# Designing a minibinder against adenosylcobinamide kinase

Our target is adenosylcobinamide kinase from Mogibacterium.

Target sequence: MMVLVTGGSGSGKSAFAEERALSFGNPNAYYAATMEVMDGESLRRVERHRQMREGKGWITLEQPRDIEDITGRIWSYDSVVLVECLTNLVANEMYREDEECENLKECIGKITGEIAAVADSVENLVVVTGDVFDDGVSAAPALRNYLQVLGNVNRELAAMADEVVEVVVGIPVYLKGDSARENSICF

Starting binder sequence: SLRERLREVLRKLYEKLEKALKKEGVEDEERRELIYEELRRRVERYMEYLRREGFDEDGVDVFLSFFR

In silico complex, binder last:
Amino acid sequence: MMVLVTGGSGSGKSAFAEERALSFGNPNAYYAATMEVMDGESLRRVERHRQMREGKGWITLEQPRDIEDITGRIWSYDSVVLVECLTNLVANEMYREDEECENLKECIGKITGEIAAVADSVENLVVVTGDVFDDGVSAAPALRNYLQVLGNVNRELAAMADEVVEVVVGIPVYLKGDSARENSICF
Amino acid sequence: SLRERLREVLRKLYEKLEKALKKEGVEDEERRELIYEELRRRVERYMEYLRREGFDEDGVDVFLSFFR
Repeated sequence: MMVLVTGGSGSGKSAFAEERALSFGNPNAYYAATMEVMDGESLRRVERHRQMREGKGWITLEQPRDIEDITGRIWSYDSVVLVECLTNLVANEMYREDEECENLKECIGKITGEIAAVADSVENLVVVTGDVFDDGVSAAPALRNYLQVLGNVNRELAAMADEVVEVVVGIPVYLKGDSARENSICF
Repeated sequence: SLRERLREVLRKLYEKLEKALKKEGVEDEERRELIYEELRRRVERYMEYLRREGFDEDGVDVFLSFFR
């Protein structure tokens, strides 16, 4: 099963996504951390989160880019993977070695194709993403390409996913999937 | 029209949100109002982004179909 979890910064989407992933009951739980450690403040934050995850039984895979490569480190199909998060992964893929991706369509296709490959390699996949307006910053021209890639990846993953959940102020609202089926919204 | 489509999307999302609030036992009126307003604000901003990027009414409908 593939689950896409979205919501604003501070919405509780990460906590929901973690709980949703563990609820599958797979004996192997992998946390694919996409945050790239760039400075001492980021390092302290990453280490604190890693320690908390180990206490909950997560196996952390640090993978800032090339997300499909985690499949080589997963030993069993009887696994759940939590990708946290797509916003970092998109940024890391678009700005490799300080160079912006020249072809946005290829970048979109790479990310979505690699997520699909991960989804095929494990029983359950949960992907955390953010809204294109997550921080409330207006879409400045300099950020336009990033927001376009993120928005297109979000749309493609939402189409691929079995469940889409929007977390709103701690409340999980099922937009797509079995939990929403009884009271589905037709758009 | 985009306005009519937005109204219908919000109405349907509000029905899903109301069911989620009941399931989670959220009864406080101030908290419920904050959650409804947050959902409305996010949907409006997202639809405005799609409109600004050159997605017309058909483009918005196609996108929203992935959240059904």

Every structure we discuss is a model, and every effect on binding is computed from those models rather than measured.

## Glu24Asn + Leu34Tyr

With Glu24Asn + Leu34Tyr in the binder, predicted affinity increases. On helix 2, Leu34 has no steady partner, but the larger tyrosine reaches target Val169. On helix 1, Asn24 only brushes target Ile171, which the glutamate rested against. The new ring contact is a plausible source of the gain, though we cannot separate the mutations. Both go into the running best.

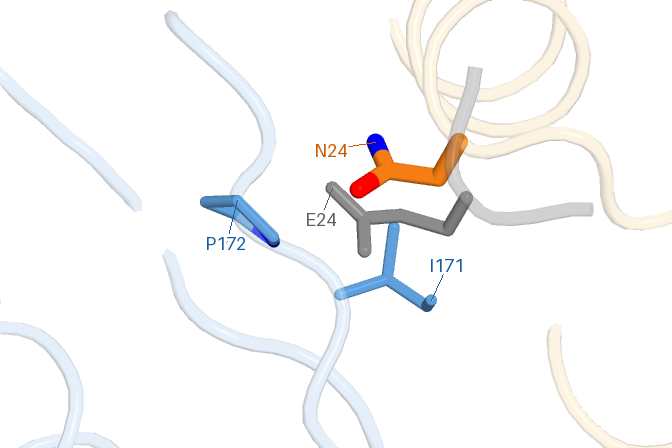
Glu24Asn beside target Ile171 and Pro172, with the old side chain gray, the new one orange and target residues blue. The close-ups each come from a single predicted structure, whose polar contacts are dashed; the text follows the consensus of the predictions, so the two can differ.

## Val26Ser + Phe66Asn

Val26Ser + Phe66Asn is predicted to be very harmful. The variant cannot be placed reliably, so we reason from what it removes. Loop residue Val26 only grazes the target, whereas Phe66, on helix 3, sits among target Leu4, Asn154, Ala158 and Val164. A small polar amide probably suits that largely hydrophobic patch poorly.

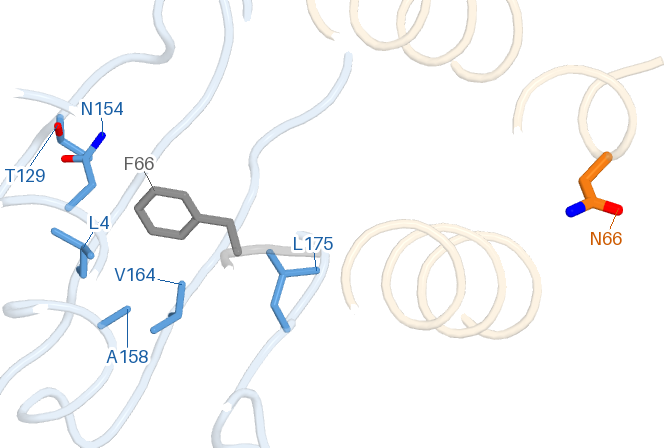
Phe66Asn, overlaid on the earlier pose, near target Leu4, Asn154, Ala158 and Val164.

## Arg42Lys + Arg45Gly + Ser65Asp

Predicted binding is weaker for Arg42Lys + Arg45Gly + Ser65Asp, and the modelled complex is uncertain. In the running best, binder Arg42 forms salt bridges with target Asp131 and Glu166, Arg45 skims target Phe133, and Ser65 meets target Arg155. Glycine might destabilize helix 2, but any of the three mutations could contribute.

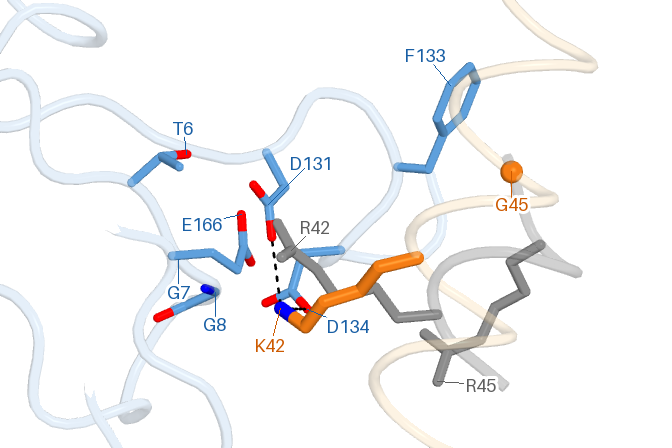
Arg42Lys and Arg45Gly with target Asp131, Phe133 and Glu166.

## Ala20Met + Phe63Trp + Phe67Val

For Ala20Met + Phe63Trp + Phe67Val, predicted affinity decreases sharply, and no dependable arrangement emerges. Binder Ala20 already lies against target Val173, and Phe63 against target Val132 and Leu147, so larger side chains may crowd them. Phe67 hardly reaches the target, although shrinking it could disturb the binder's own packing.

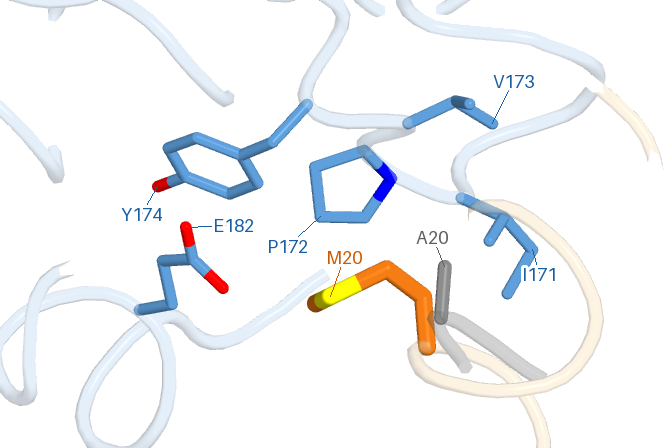
Ala20Met near target Ile171, Pro172 and Val173.

## Leu39Met + Arg42Lys + Glu53Gly

Leu39Met + Arg42Lys + Glu53Gly, all on helix 2, is predicted to be harmless but no improvement, so the running best stands. Met39 loosens the contact with target Val168, and Gly53 gives up a salt bridge to target Arg144. Notice that Lys42 keeps both bridges to target Asp131 and Glu166. That suggests lysine alone does not explain its earlier showing alongside Gly45 and Asp65.

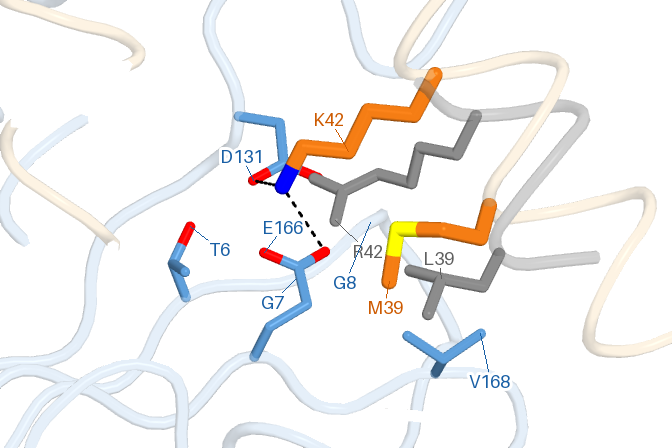
Arg42Lys and Leu39Met with target Asp131, Glu166 and Val168.

## Glu53His + Gly59Met + Phe66Ile

Glu53His + Gly59Met + Phe66Ile makes predicted binding much stronger, and we carry all three forward. His53 loses the salt bridge to target Arg144 but retains the backbone hydrogen bond. On helix 3, Met59 reaches target Gln148, where glycine offered nothing.

Ile66 trades the ring's contacts for target Thr6, while binder Arg42 gains a hydrogen bond to that same threonine. Perhaps a more compact hydrophobic residue lets this region settle, but no mutation is tested alone.

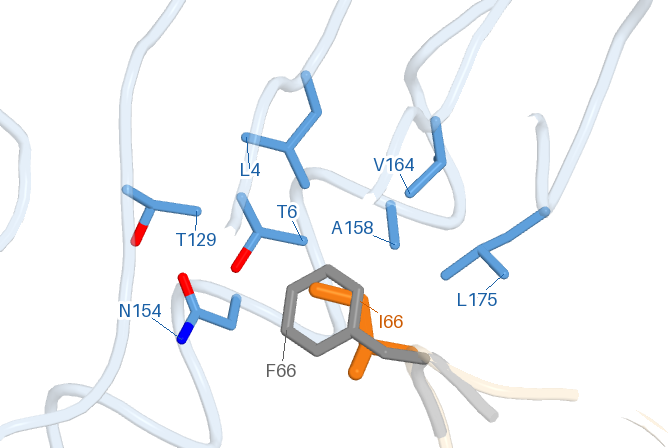
Phe66Ile among target Leu4, Thr6, Asn154 and Val164.

## Asn24Glu + Ile35Val + Val62Ile

Predicted affinity decreases with Asn24Glu + Ile35Val + Val62Ile. Glu24 still meets target Ile171, Val35 swaps target Val169 for Ile171, and Ile62 keeps valine's partners. Elsewhere, binder Lys23 loses a salt bridge to target Asp178, and Arg42 its hydrogen bond to target Thr6. Modest changes in shape may be shifting contacts some distance away.

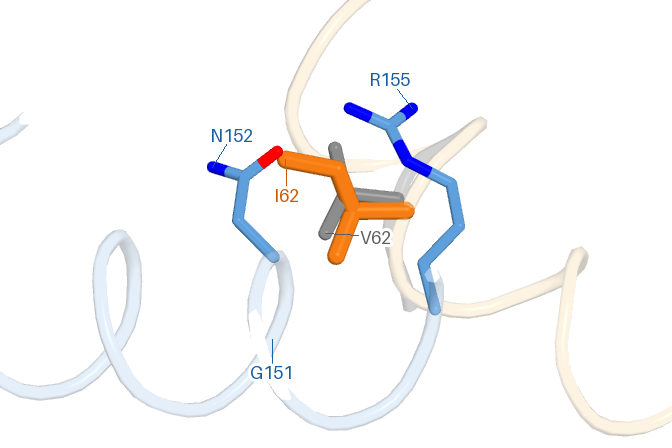
Val62Ile with target Gly151, Asn152 and Arg155.

## Leu17Val + Asn24Asp + Leu39Tyr

With Leu17Val + Asn24Asp + Leu39Tyr, predicted binding is far weaker. Position 17 remains marginal, and Asp24 eases away from target Ile171. Tyr39 keeps leucine's contact with target Val168, adding target Val173 and a hydrogen bond to the target backbone at Ile171. But binder Leu21 and Ile35 each lose a contact along that stretch, so the ring may be displacing its neighbours.

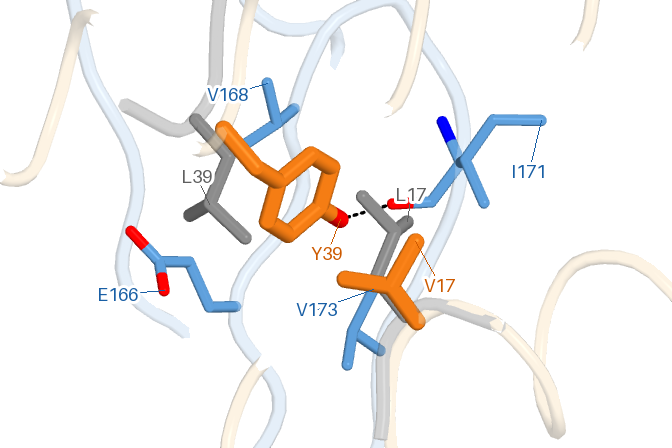
Leu39Tyr and Leu17Val near target Val168, Ile171 and Val173.

## Tyr34Met + Arg42His + Arg45His

Tyr34Met + Arg42His + Arg45His is predicted to be strongly harmful, leaving no trustworthy model of the complex. We remove the ring resting on target Val169, along with two arginines: Arg42 pairs with target Asp131 and Glu166, and Arg45 with target Asp134. Histidine is shorter and mostly neutral, so it is probably a poor substitute beside these acids.

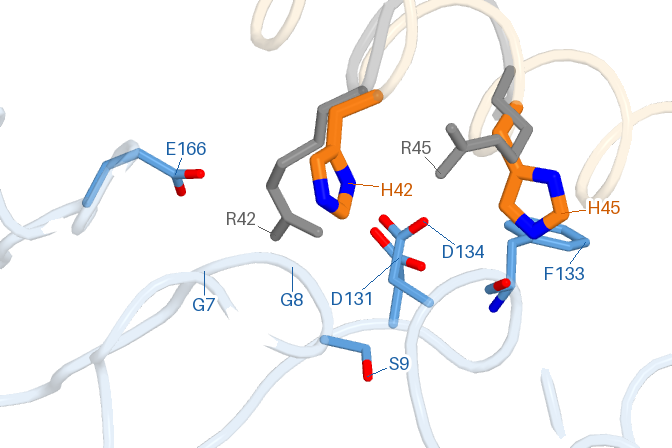
Arg42His and Arg45His, overlaid on the earlier pose, near target Asp131, Asp134 and Glu166.

## Arg42Asp + Arg45Glu + Phe67Leu

Arg42Asp + Arg45Glu + Phe67Leu brings a large decrease in predicted affinity, and again the binder's placement is unclear. Phe67 makes only glancing target contacts, so suspicion falls on the charge reversals. Two carboxylates would face target Asp131, Asp134 and Glu166, presumably turning attraction into repulsion.

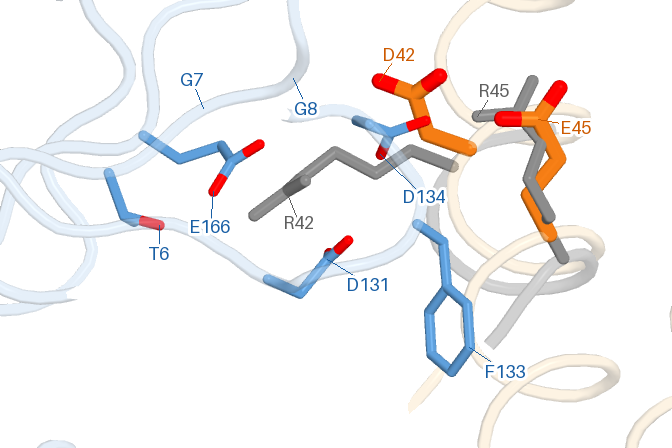
Arg42Asp and Arg45Glu, overlaid on the earlier pose, near target Asp131, Asp134 and Glu166.

## Lys23Ala + Tyr49Ala + Arg52Leu

Lys23Ala + Tyr49Ala + Arg52Leu is predicted to be helpful and becomes the running best. Ala23 gives up the salt bridge to target Asp178. On helix 2, Ala49 keeps target Phe133 and exchanges target Leu147 for Val137. Leu52 settles against target Val137 and Ala139, where arginine had no lasting contact, and binder His53 gains a hydrogen bond to the backbone of target Ser138. Smaller, nonpolar side chains may let this target loop come closer.

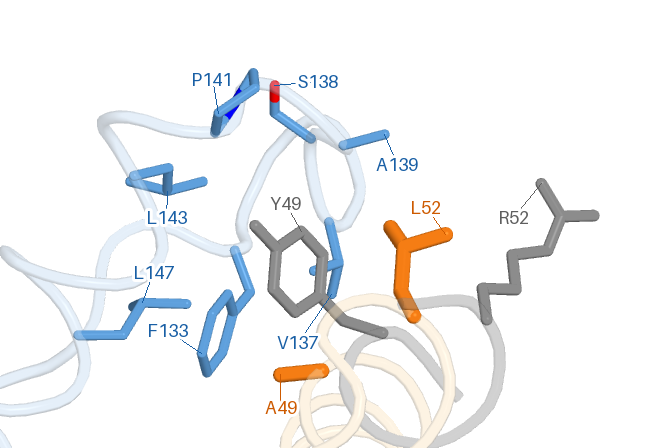
Tyr49Ala and Arg52Leu with target Phe133, Val137 and Ala139.

## Val62Ile + Phe67Ala

Predicted binding is much weaker with Val62Ile + Phe67Ala. Ile62 retains target Gly151, Asn152 and Arg155, and position 67 stays peripheral, though binder Leu39 and Arg42 lose packing against target Glu166. These changes hardly explain so large an effect. Every variant with Ile62 or a replaced Phe67 has fared poorly, but always with other mutations present.

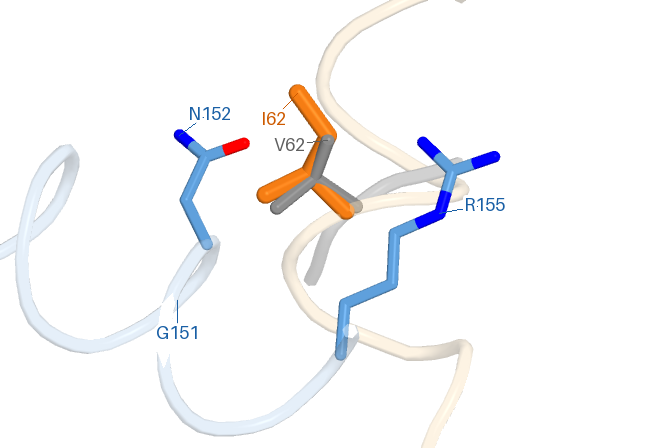
Val62Ile beside target Gly151, Asn152 and Arg155.

## Lys16Val + His53Leu + Phe55Glu

With Lys16Val + His53Leu + Phe55Glu, predicted affinity decreases steeply. Val16 loses lysine's hydrogen bond to the backbone of target Leu175, and Leu53 loses histidine's bonds to target Ser138 and Arg144. In the binder's loop, Phe55 lies against target Arg144 and Leu147, while Glu55 finds no steady partner. A nearby opposite charge does not guarantee a salt bridge.

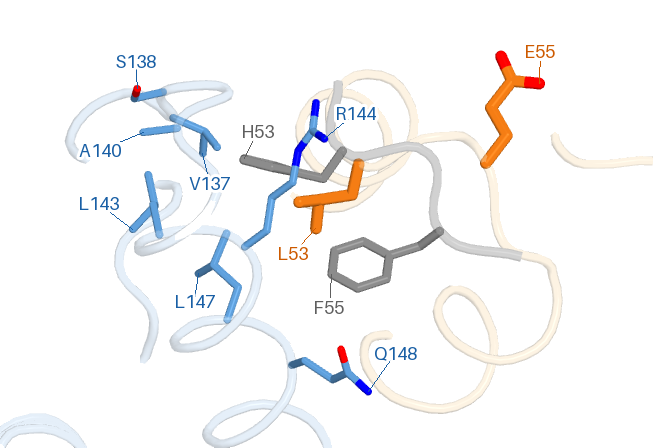
His53Leu and Phe55Glu near target Ser138, Arg144 and Leu147.

## Asn24Ser + Ile66Ala

Asn24Ser + Ile66Ala is predicted to do considerable harm. Ser24 keeps only a light touch on target Ile171. Ile66 spans target Leu4, Thr6 and Asn154, but alanine reaches just the last of these, probably leaving the patch underfilled.

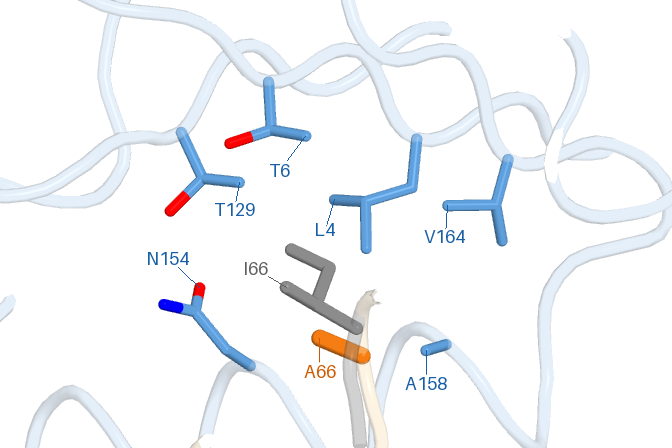
Ile66Ala with target Leu4, Thr6 and Asn154.

## Leu13Tyr + Leu39Phe + Ile66Val

For Leu13Tyr + Leu39Phe + Ile66Val, predicted binding is far weaker. Tyr13 turns a marginal helix 1 position into a hydrogen bond partner for target Glu166. However, Phe39 loses leucine's contacts with target Glu166 and Val168, Val66 lets go of target Leu4 and Thr6, and binder Arg42 loses its bond to that threonine. Valine, like alanine, may be too short at position 66.

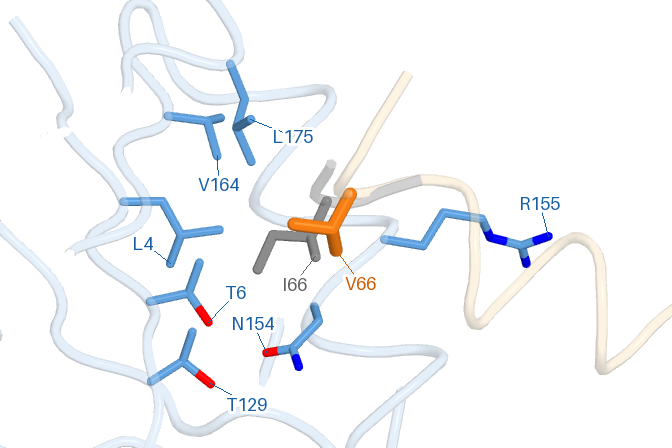
Ile66Val with target Leu4, Thr6 and Asn154.

## Met47Val + Arg68Gln

Predicted affinity increases with Met47Val + Arg68Gln, and we keep both. Position 47, on helix 2, has no steady target contact before or after, and the terminal position 68 only skims target Leu175. Elsewhere, binder His53 gains target Leu147 and Phe63 gains target Asn152, while Met59 loses target Gln148, among other losses. The contacts do not clearly explain the gain, which may be indirect.

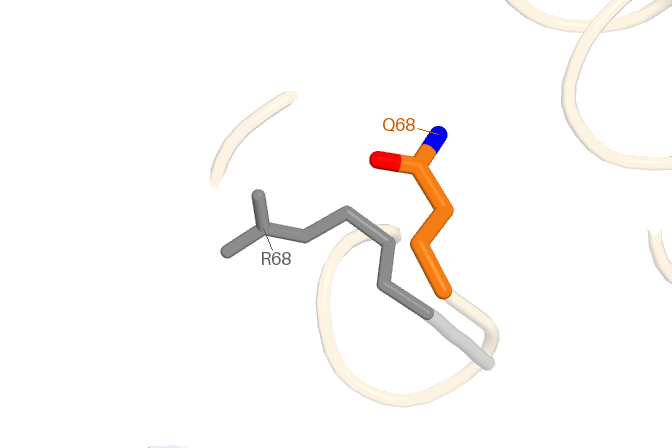
Arg68Gln, with no target residue close enough to be drawn.

## What this target wants from a binder

That last variant is our overall best, with much stronger predicted binding than the starting design.

Final binder sequence: SLRERLREVLRKLYEKLEKALKANGVEDEERREYIYEELRRRVERYVEALRLHGFDEDMVDVFLSIFQ

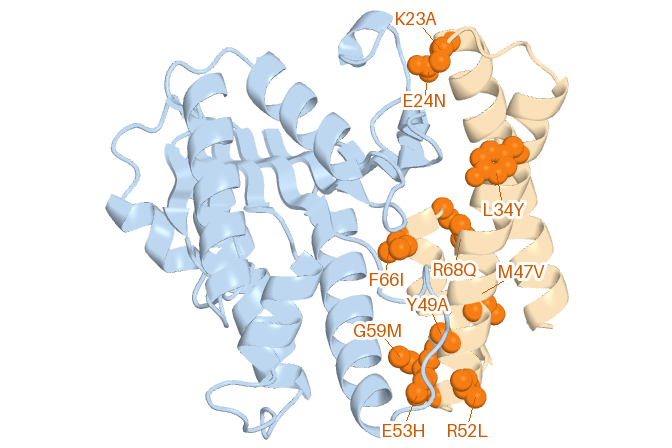
The whole final complex, with the target pale blue, the binder pale orange and side chains that differ from the start as orange spheres.

So what do the predictions favor? First, a long, positive side chain at binder position 42, facing target Asp131 and Glu166. Arginine serves here, and lysine can keep the same bridges.

Second, they favor well-fitted hydrophobic packing. Binder Ala20, Leu21, Tyr34 and Ile35 together cover target Val168, Val169, Ile171 and Val173. On helix 3, Val62, Phe63 and Ile66 line the target helix from Gly151 to Arg155.

Third, they favor nonpolar Ala49 and Leu52 beside the target loop from Phe133 to Ala139, with hydrogen-bonding His53 and aromatic Phe55 against target Arg144 and Leu147.

They argue against acids or histidines at binder positions 42 and 45, aromatic rings at 39, small or polar residues at 66, and replacing Phe55 or Phe67. Because the mutations always come in groups, each of these preferences remains an inference.